# Reshaping a nanobody against an Aha1-like domain

The starting design is a 119-residue nanobody set against an Activator of Hsp90 ATPase homologue 1/2-like C-terminal domain-containing protein from Flavobacteriales. Every structure here is predicted and every binding outcome inferred from those structures; nothing is measured.

Target: MESFEIQFTFIAPASTVFENYLDSEKHSMMTGGEAEISPNQGEGFTAWDGYIEGVNIEIVSGEYIKQEWRTSEFSSTDEDSVLELIFRSDEKGNCLLTLKHSNIPDGQGENYKKGWYDHYFHPMEAFYNSNG

Starting nanobody: QVQLQESGGGLVQAGGSLRLSCAASGIILNAYSVAWYRQTPGKQRERIAIILRSGTILYVDSVKGRFTISRDDAKNTMYLQMNSLIPEDTAVYYCNLWLFQNGVGLEFWGRGTQVTVSS

The two are predicted to dock like this:
């Protein structure tokens, strides 16, 4: 199993970045892929037109998201990976997002790490820079 | 060879309307998410409207209620109806096709059309 931790800063309040990530329309608009997601602990979610699916395991409003997480590239015997998102305000009032992704099937970690930058952080950065 | 060609841009007075078109060749639109972006000088391109593959239509707040994205699959063309235009809508507008499948993204861009809204 593989794991990594990465960070990215958005020019937006941490509460806004947190709320938009858990909002189906904002999540979909930011990434360009359809998401069905809620802020409710215990509820299932999908993202990127169903390529990603999982369950909200722990939600601390404005601060923390923990999810079970998988893609269609996981085998039927693979356990879900674990995604943790930690939202903090920096000294300028911007959002520092720490992303921890663990329990990833062997051989898949580098592709997901790149995907977080290409399909989440960069599109989200563009969204906040334009709408922010 | 995939080509996207925007048309319908131009100069319009505030409060006016324009309809942008984007004709596609070498590709079939109905397999893709389709979107309109705009860009002002010195700023990043902004996605302002999208039709997701499911058919769900989304807008950024600044254009919601004024702009309408649509597509005509028989003509292989997508549209942006722009009503109640304001000077802040002045930008180059680009059509975009996007497909994300099995972790792989395919993206195509038009060349852009200028929209200028005078006060």
């Amino acid at each position: 199993m593989e794991s990594f931790e990465i960070q990215f800063t958005f020019i937006a309040p941490a509460s806004t970045v947190f709320e938009n990530y858990l909002d189906s329309e904002k999540h979909s608009m930011m990434t360009g892929g359809e998401a069905e997601i809620s802020p409710n602990q215990g509820e299932g979610f999908t993202a990127w037109d169903g390529y990603i699916e999982g369950v909200n395991i722990e939600i601390v409003s404005g601060e923390y998201i923990k999810q079970e997480w998988r893609t269609s590239e996981f085998s039927s015997t693979d356990e879900d990976s674990v995604l943790e998102l930690i939202f903090r305000s920096d000294e300028k009032g911007n959002c520092l997002l720490t992303l921890k992704h663990s329990n990833i099937p062997d051989g898949q970690g580098e592709n997901y790490k790149k995907g977080w930058y290409d399909h989440y952080f960069h599109p989200m950065e563009a969204f906040y820079n334009s709408n922010g | 060879q995939v080509q996207l060609q925007e048309s319908g841009g131009g100069l319009v007075q505030a409060g006016g309307s324009l309809r942008l078109s984007c004709a596609a060749s070498g590709i079939i639109l109905n397999a893709y998410s389709v979107a309109w972006y705009r860009q002002t000088p010195g700023k990043q391109r902004e996605r302002i409207a999208i039709i997701l593959r499911s058919g769900t239509i989304l807008y950024v707040d600044s254009v919601k209620g004024r702009f309408t994205i649509s597509r005509d699959d028989a003509k292989n063309t997508m549209y942006l109806q722009m009503n109640s235009l304001i000077p802040e809508d002045t930008a180059v507008y680009y059509c975009n096709l996007w497909l994300f499948q099995n972790g792989v993204g395919l993206e195509f861009w038009g060349r852009g059309t200028q929209v200028t809204v005078s006060s």

Numbering is sequential along each chain rather than by an antibody scheme. The nanobody's CDR2 lies along the target's Glu25 to Glu34 stretch, where binder Ser54 and Thr56 hydrogen-bond to Glu34. In CDR3, Trp98 and Phe100 rest against target Trp48 and His119, with Phe100 also meeting Tyr51. Framework residues contribute too, including Asp61, which forms a salt bridge with target Lys26.

Each round makes its swaps on the template, the best nanobody so far, and is compared with it.

## Round 1

Is swapping serine 33 to methionine, isoleucine 50 to leucine and phenylalanine 100 to tryptophan favourable for binding?

It is predicted to be strongly unfavourable. In the template, Ile50 sits against target Gly32, Ser33 grazes it, and Phe100 meets Trp48, Tyr51 and His119. The variant has no reliable pose, so crowding by the larger side chains is only a guess.

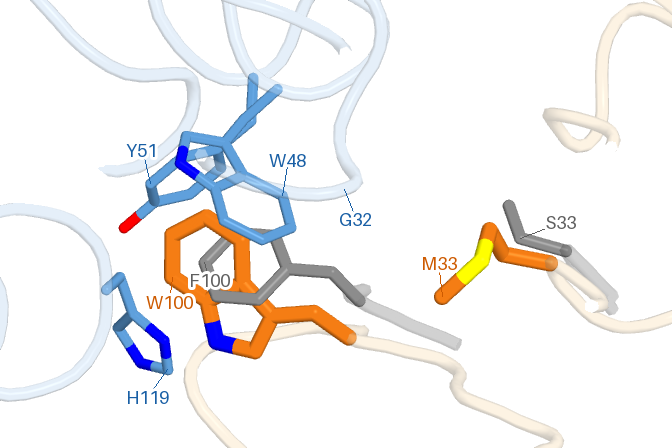
Phenylalanine 100 to tryptophan and serine 33 to methionine near target Gly32, Trp48, Tyr51 and His119, with old side chains gray, new ones orange and target residues blue. In every panel, a dashed line is a polar contact in that particular model; only those that persist from model to model count as bonds in the text.

## Round 2

How would binding shift with phenylalanine 100 to valine and asparagine 102 to lysine?

It would likely weaken sharply. Val100 keeps only target Tyr51, Lys102 loses the asparagine's faint contacts, and binder Trp98 leaves His119. New framework hydrogen bonds to target Glu125 and the Thr31 backbone apparently do not compensate.

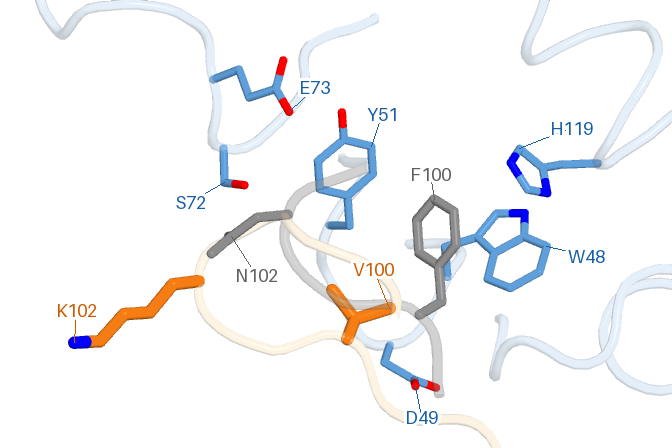
Phenylalanine 100 to valine and asparagine 102 to lysine near target Trp48, Tyr51, Glu73 and His119.

## Round 3

Would isoleucine 50 to methionine and serine 54 to asparagine hurt how the nanobody sticks?

Yes, they are predicted to hurt badly. Met50 adds target Met29 to its Gly32 contact, and Asn54 preserves the hydrogen bond to Glu34. Binder Trp98 does lose His119, but the contacts hardly explain so large a drop.

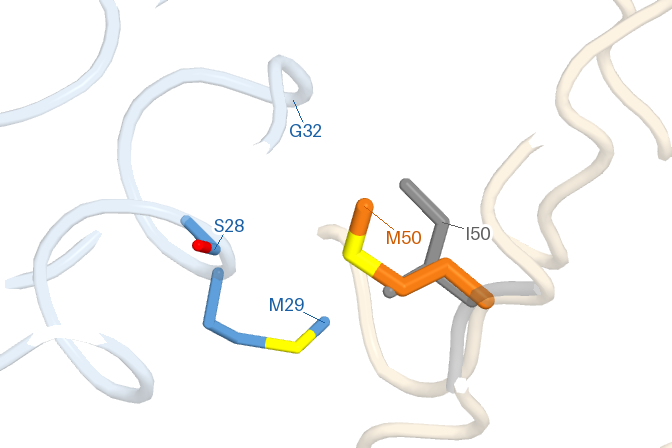
Isoleucine 50 to methionine near target Ser28, Met29 and Gly32.

## Round 4

Are isoleucine 50 to asparagine, serine 54 to tyrosine and phenylalanine 100 to histidine favourable or unfavourable?

Very unfavourable, by prediction. Two hydrophobic contact residues become polar, and the small serine bonded to target Glu34 becomes bulky. No dependable pose emerges to show which matters.

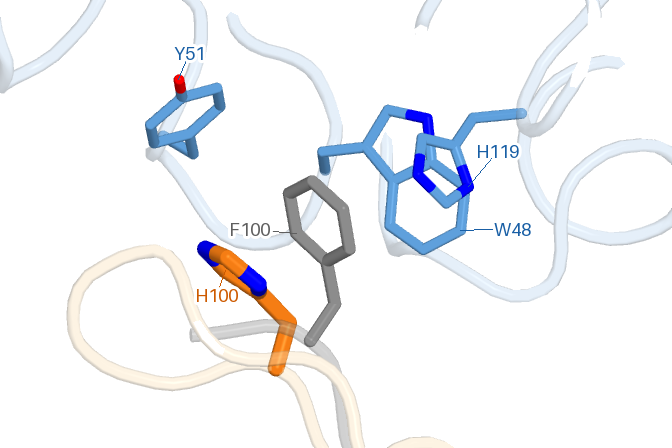
Phenylalanine 100 to histidine near target Trp48, Tyr51 and His119, with the variant laid onto the template's pose.

## Round 5

What would phenylalanine 100 to glycine and asparagine 102 to histidine do to binding?

They would probably weaken it greatly. His102 brushes the same target residues as the asparagine, while Gly100 gives up Tyr51 and His119 and only skims Trp48. Leaving that aromatic patch uncovered is a plausible cause.

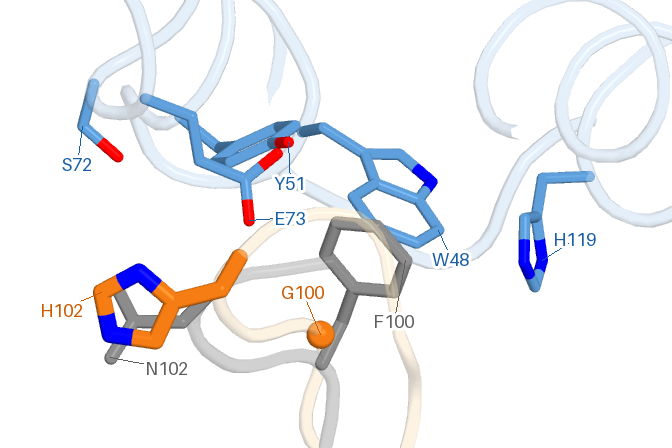
Phenylalanine 100 to glycine and asparagine 102 to histidine near target Trp48, Tyr51, Glu73 and His119.

## Round 6

Would leucine 52 to tyrosine, arginine 53 to lysine and tyrosine 59 to leucine harm binding?

Yes, severe harm is predicted. Tyr52 gains a hydrogen bond to the target's Ser28 backbone and Lys53 settles against Asp49, while Leu59 loses a light touch on Met29. Framework contacts with target Met29, Asn129 and Ser130 disappear, suggesting that the local gains come with poorer seating overall.

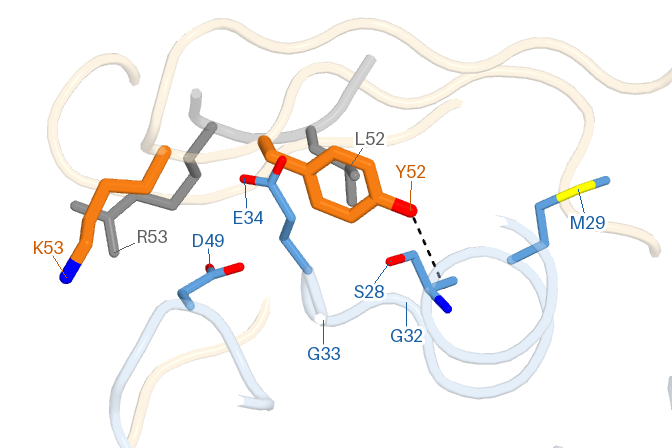
Leucine 52 to tyrosine and arginine 53 to lysine near target Ser28, Gly33, Glu34 and Asp49.

## Round 7

Do leucine 58 to tyrosine and tryptophan 98 to tyrosine favour binding?

The prediction is unfavourable. Tyr58 keeps target Glu25 and Ser28 but loses Met29, and Tyr98 keeps Trp48 but loses His119. Binder Lys64 gains a salt bridge to Glu25, seemingly too little to offset the change.

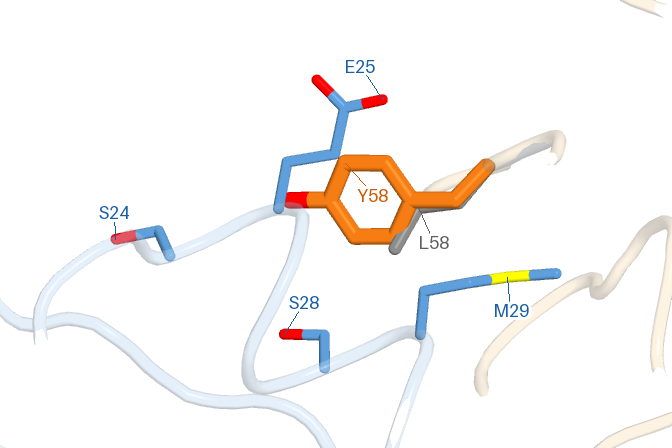
Leucine 58 to tyrosine near target Glu25, Ser28 and Met29.

## Round 8

How would binding respond to leucine 52 to tyrosine and tyrosine 59 to phenylalanine?

It would likely weaken. Phe59 grazes target Met29 as before, and Tyr52 again bonds to the Ser28 backbone while covering Gly32 to Glu34. However, both Trp98 and Phe100 lose target His119, so accommodating the tyrosine may disturb the wider fit.

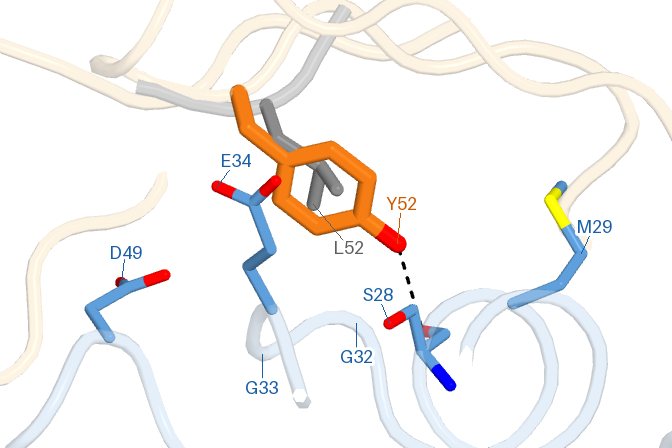
Leucine 52 to tyrosine near target Ser28, Gly32, Gly33 and Glu34.

## Round 9

Would isoleucine 50 to glutamine, serine 54 to lysine and asparagine 102 to glutamine hurt?

Yes, a great deal, according to the prediction. Lysine might seem a good partner for target Glu34, and glutamine a poor one for the spot over Gly32, but the pose is too uncertain to check either idea.

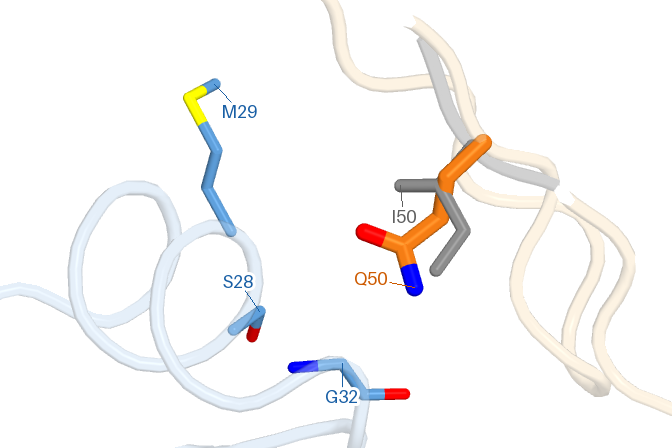
Isoleucine 50 to glutamine near target Ser28, Met29 and Gly32.

## Round 10

Is the combination of isoleucine 50 to histidine, serine 54 to glycine and leucine 58 to tyrosine favourable?

It is computed to be highly unfavourable, with no trustworthy pose. Glycine removes the hydroxyl available to target Glu34, and rings replace the aliphatic side chains over Gly32 and Met29. Any of these could contribute.

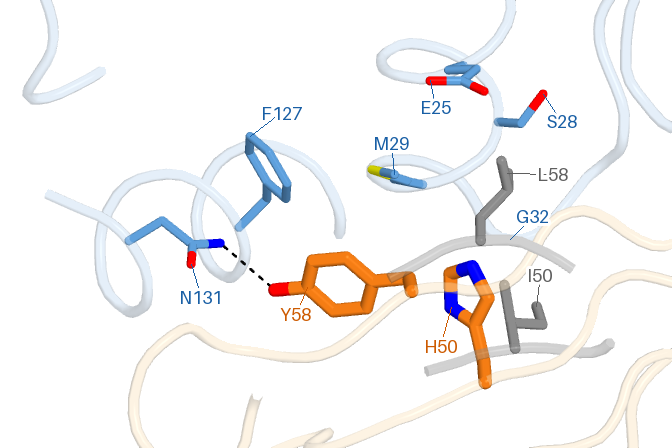
Leucine 58 to tyrosine and isoleucine 50 to histidine near target Glu25, Ser28, Met29 and Gly32.

## Round 11

How would isoleucine 50 to serine and tyrosine 59 to valine shift binding?

It would probably fall steeply, and the pose is again unresolved. Tyr59 only brushes target Met29 in the template, so suspicion falls on losing Ile50's hydrophobic cover of Gly32, though neither swap is tested alone.

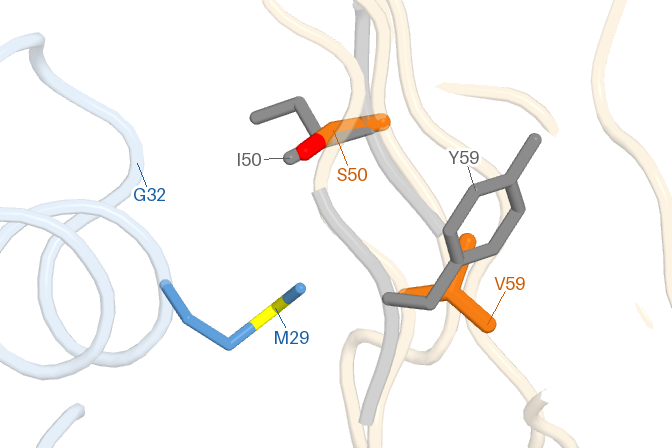
Isoleucine 50 to serine and tyrosine 59 to valine near target Met29 and Gly32.

## Round 12

Would leucine 52 to phenylalanine and threonine 56 to lysine hurt the nanobody's grip?

No, they are predicted to help, and this design becomes the template. Phe52 extends the leucine's coverage of target Gly33 and Glu34 to Ser28 and Gly32, while binder Leu58 lets go of Ser28. Glycines expose flat backbone that may suit a ring, here without tyrosine's hydroxyl to accommodate. Lys56 trades a hydrogen bond for packing against the oppositely charged Glu34. Either swap could supply the gain.

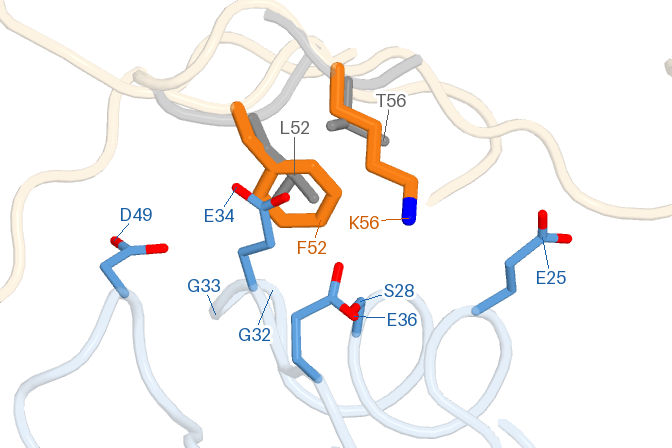
Leucine 52 to phenylalanine and threonine 56 to lysine near target Ser28, Gly32, Gly33 and Glu34.

## Round 13

Are serine 33 to leucine, phenylalanine 52 to glutamate and phenylalanine 100 to valine good or bad for binding?

Very bad, the prediction says, and no convincing pose is found. Both interface phenylalanines are gone, and Glu52 would bring negative charge near target Glu34. Leucine also adds bulk where Ser33 now grazes target Asp49.

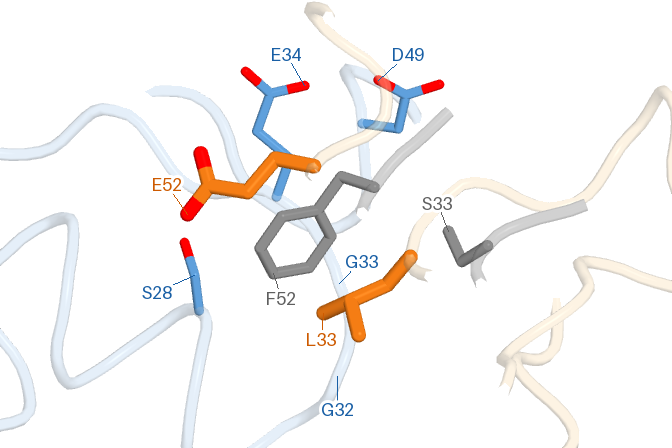
Phenylalanine 52 to glutamate and serine 33 to leucine near target Gly32, Gly33, Glu34 and Asp49.

## Round 14

Where would binding go with phenylalanine 52 to tyrosine, serine 54 to histidine and phenylalanine 100 to arginine?

It would likely drop a long way. Arginine puts a charge into the target's aromatic patch, and histidine replaces the serine bonded to Glu34. Without a settled pose, the cause remains open.

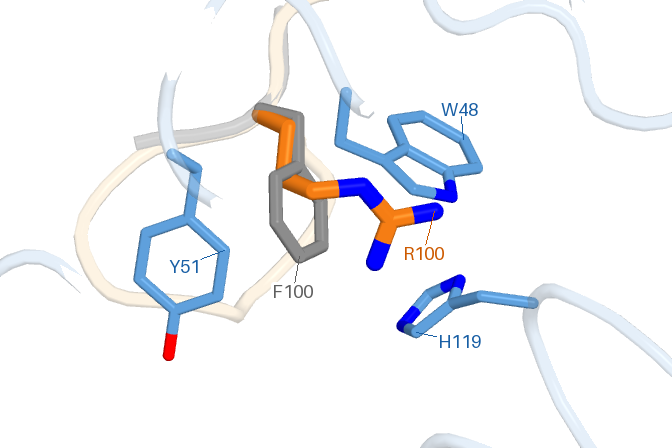
Phenylalanine 100 to arginine near target Trp48, Tyr51 and His119, with the variant laid onto the template's pose.

## Round 15

Would serine 54 to glutamine, tryptophan 98 to glutamate and asparagine 102 to tryptophan cost any affinity?

Yes, a loss is predicted. Trp102 turns a marginal position into a broad contact, reaching target Tyr51, Trp69, Tyr112 and Trp116, among others. But Gln54 loses the Glu34 hydrogen bond and Glu98 scarcely reaches Trp48, which may outweigh the new packing.

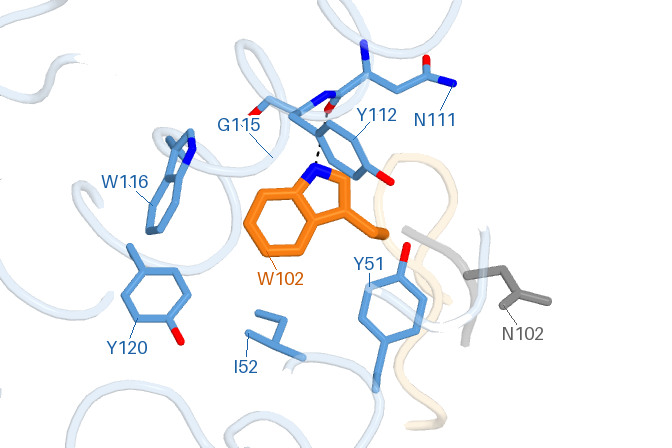
Asparagine 102 to tryptophan near target Tyr51, Asn111, Tyr112 and Trp116, with the old binder laid onto the new pose.

## Round 16

Is it favourable to swap phenylalanine 52 to leucine, tyrosine 59 to asparagine and asparagine 102 to threonine?

It is predicted to be unfavourable. Positions 59 and 102 stay peripheral, but Leu52 retains only target Glu34, and binder Lys56 stops packing there. Although Leu58 regains target Ser28, the result supports a role for the ring at 52.

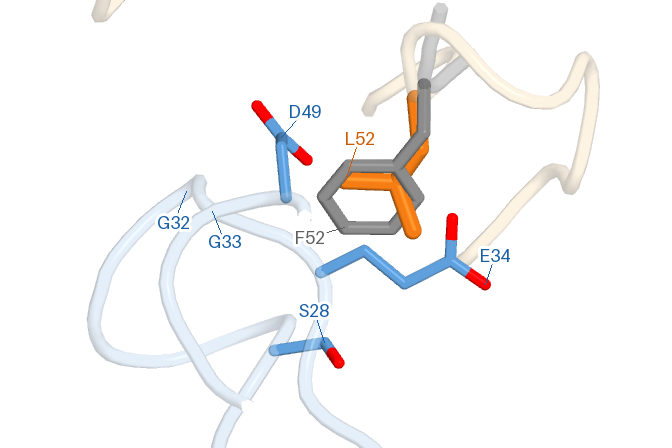
Phenylalanine 52 to leucine near target Ser28, Gly32, Gly33 and Glu34.

## Round 17

How would binding change with arginine 53 to lysine, phenylalanine 100 to leucine and asparagine 102 to glycine?

It would probably not shift, and the template stays. Positions 53 and 102 have little contact to lose. Leu100 keeps only target Tyr51, just as valine does in round 2, so contacts alone do not explain why this combination is tolerated.

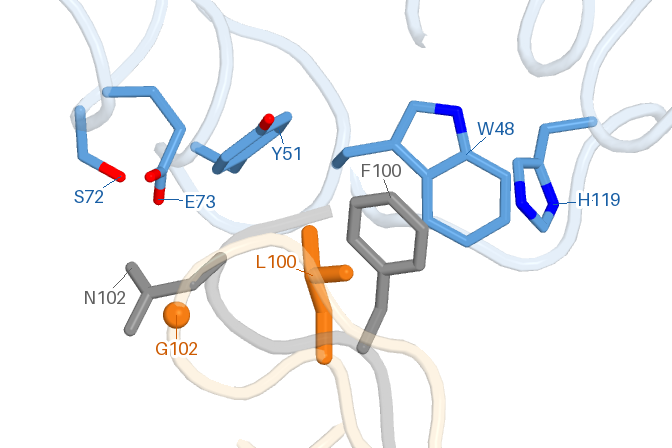
Phenylalanine 100 to leucine and asparagine 102 to glycine near target Trp48, Tyr51, Glu73 and His119.

## Round 18

Would asparagine 30 to serine, tryptophan 98 to leucine and asparagine 102 to aspartate hurt binding?

No, they are expected to help, and all are kept. Position 30 in CDR1 has no steady target contact either way, and Asp102 grazes Tyr51, Ser72 and Glu73 as the asparagine does. Leu98 stays against target Trp48 while losing His119. A compact hydrophobic side chain may fit better there, but the contacts do not account for the gain.

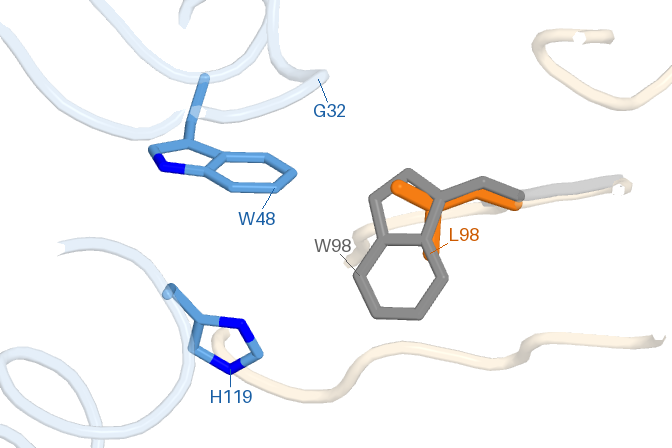
Tryptophan 98 to leucine near target Gly32, Trp48 and His119.

## The resulting design

The best design carries Ser30, Phe52, Lys56, Leu98 and Asp102, from rounds 12 and 18. It is predicted to bind better than the start, with a confidently modelled interface.

Final nanobody: QVQLQESGGGLVQAGGSLRLSCAASGIILSAYSVAWYRQTPGKQRERIAIIFRSGKILYVDSVKGRFTISRDDAKNTMYLQMNSLIPEDTAVYYCNLLLFQDGVGLEFWGRGTQVTVSS

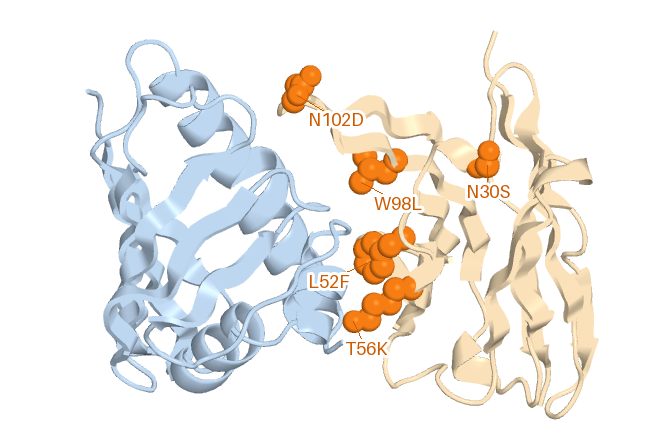
The final complex, with the target pale blue, the binder pale orange and side chains that differ from the start as orange spheres.

## What does this target want?

Because swaps come in groups, these preferences are inferences. Along the target's Ser28 to Glu34 stretch, the predictions favour isoleucine at binder position 50, phenylalanine at 52, a small hydrogen-bonding serine at 54 and, alongside Phe52, lysine at 56. At the target's Trp48, Tyr51 and His119 patch, they favour hydrophobic side chains: leucine at 98 and phenylalanine at 100, where leucine is tolerated in one combination.

The best design also keeps its framework contacts: Arg47 bonds to the target's Met29 and Met30 backbone, Val60 rests on Met29, Asp61 pairs with Lys26, and Gln44 and Glu46 meet the helix bearing Ala126, Asn129 and Ser130.

The predictions argue against replacing Ile50, Ser54 or Tyr59, placing tyrosine or glutamate at 52 or 98, and making position 100 tiny, polar or charged. New contacts alone are a poor guide, since several variants gain them and are still predicted to bind less well.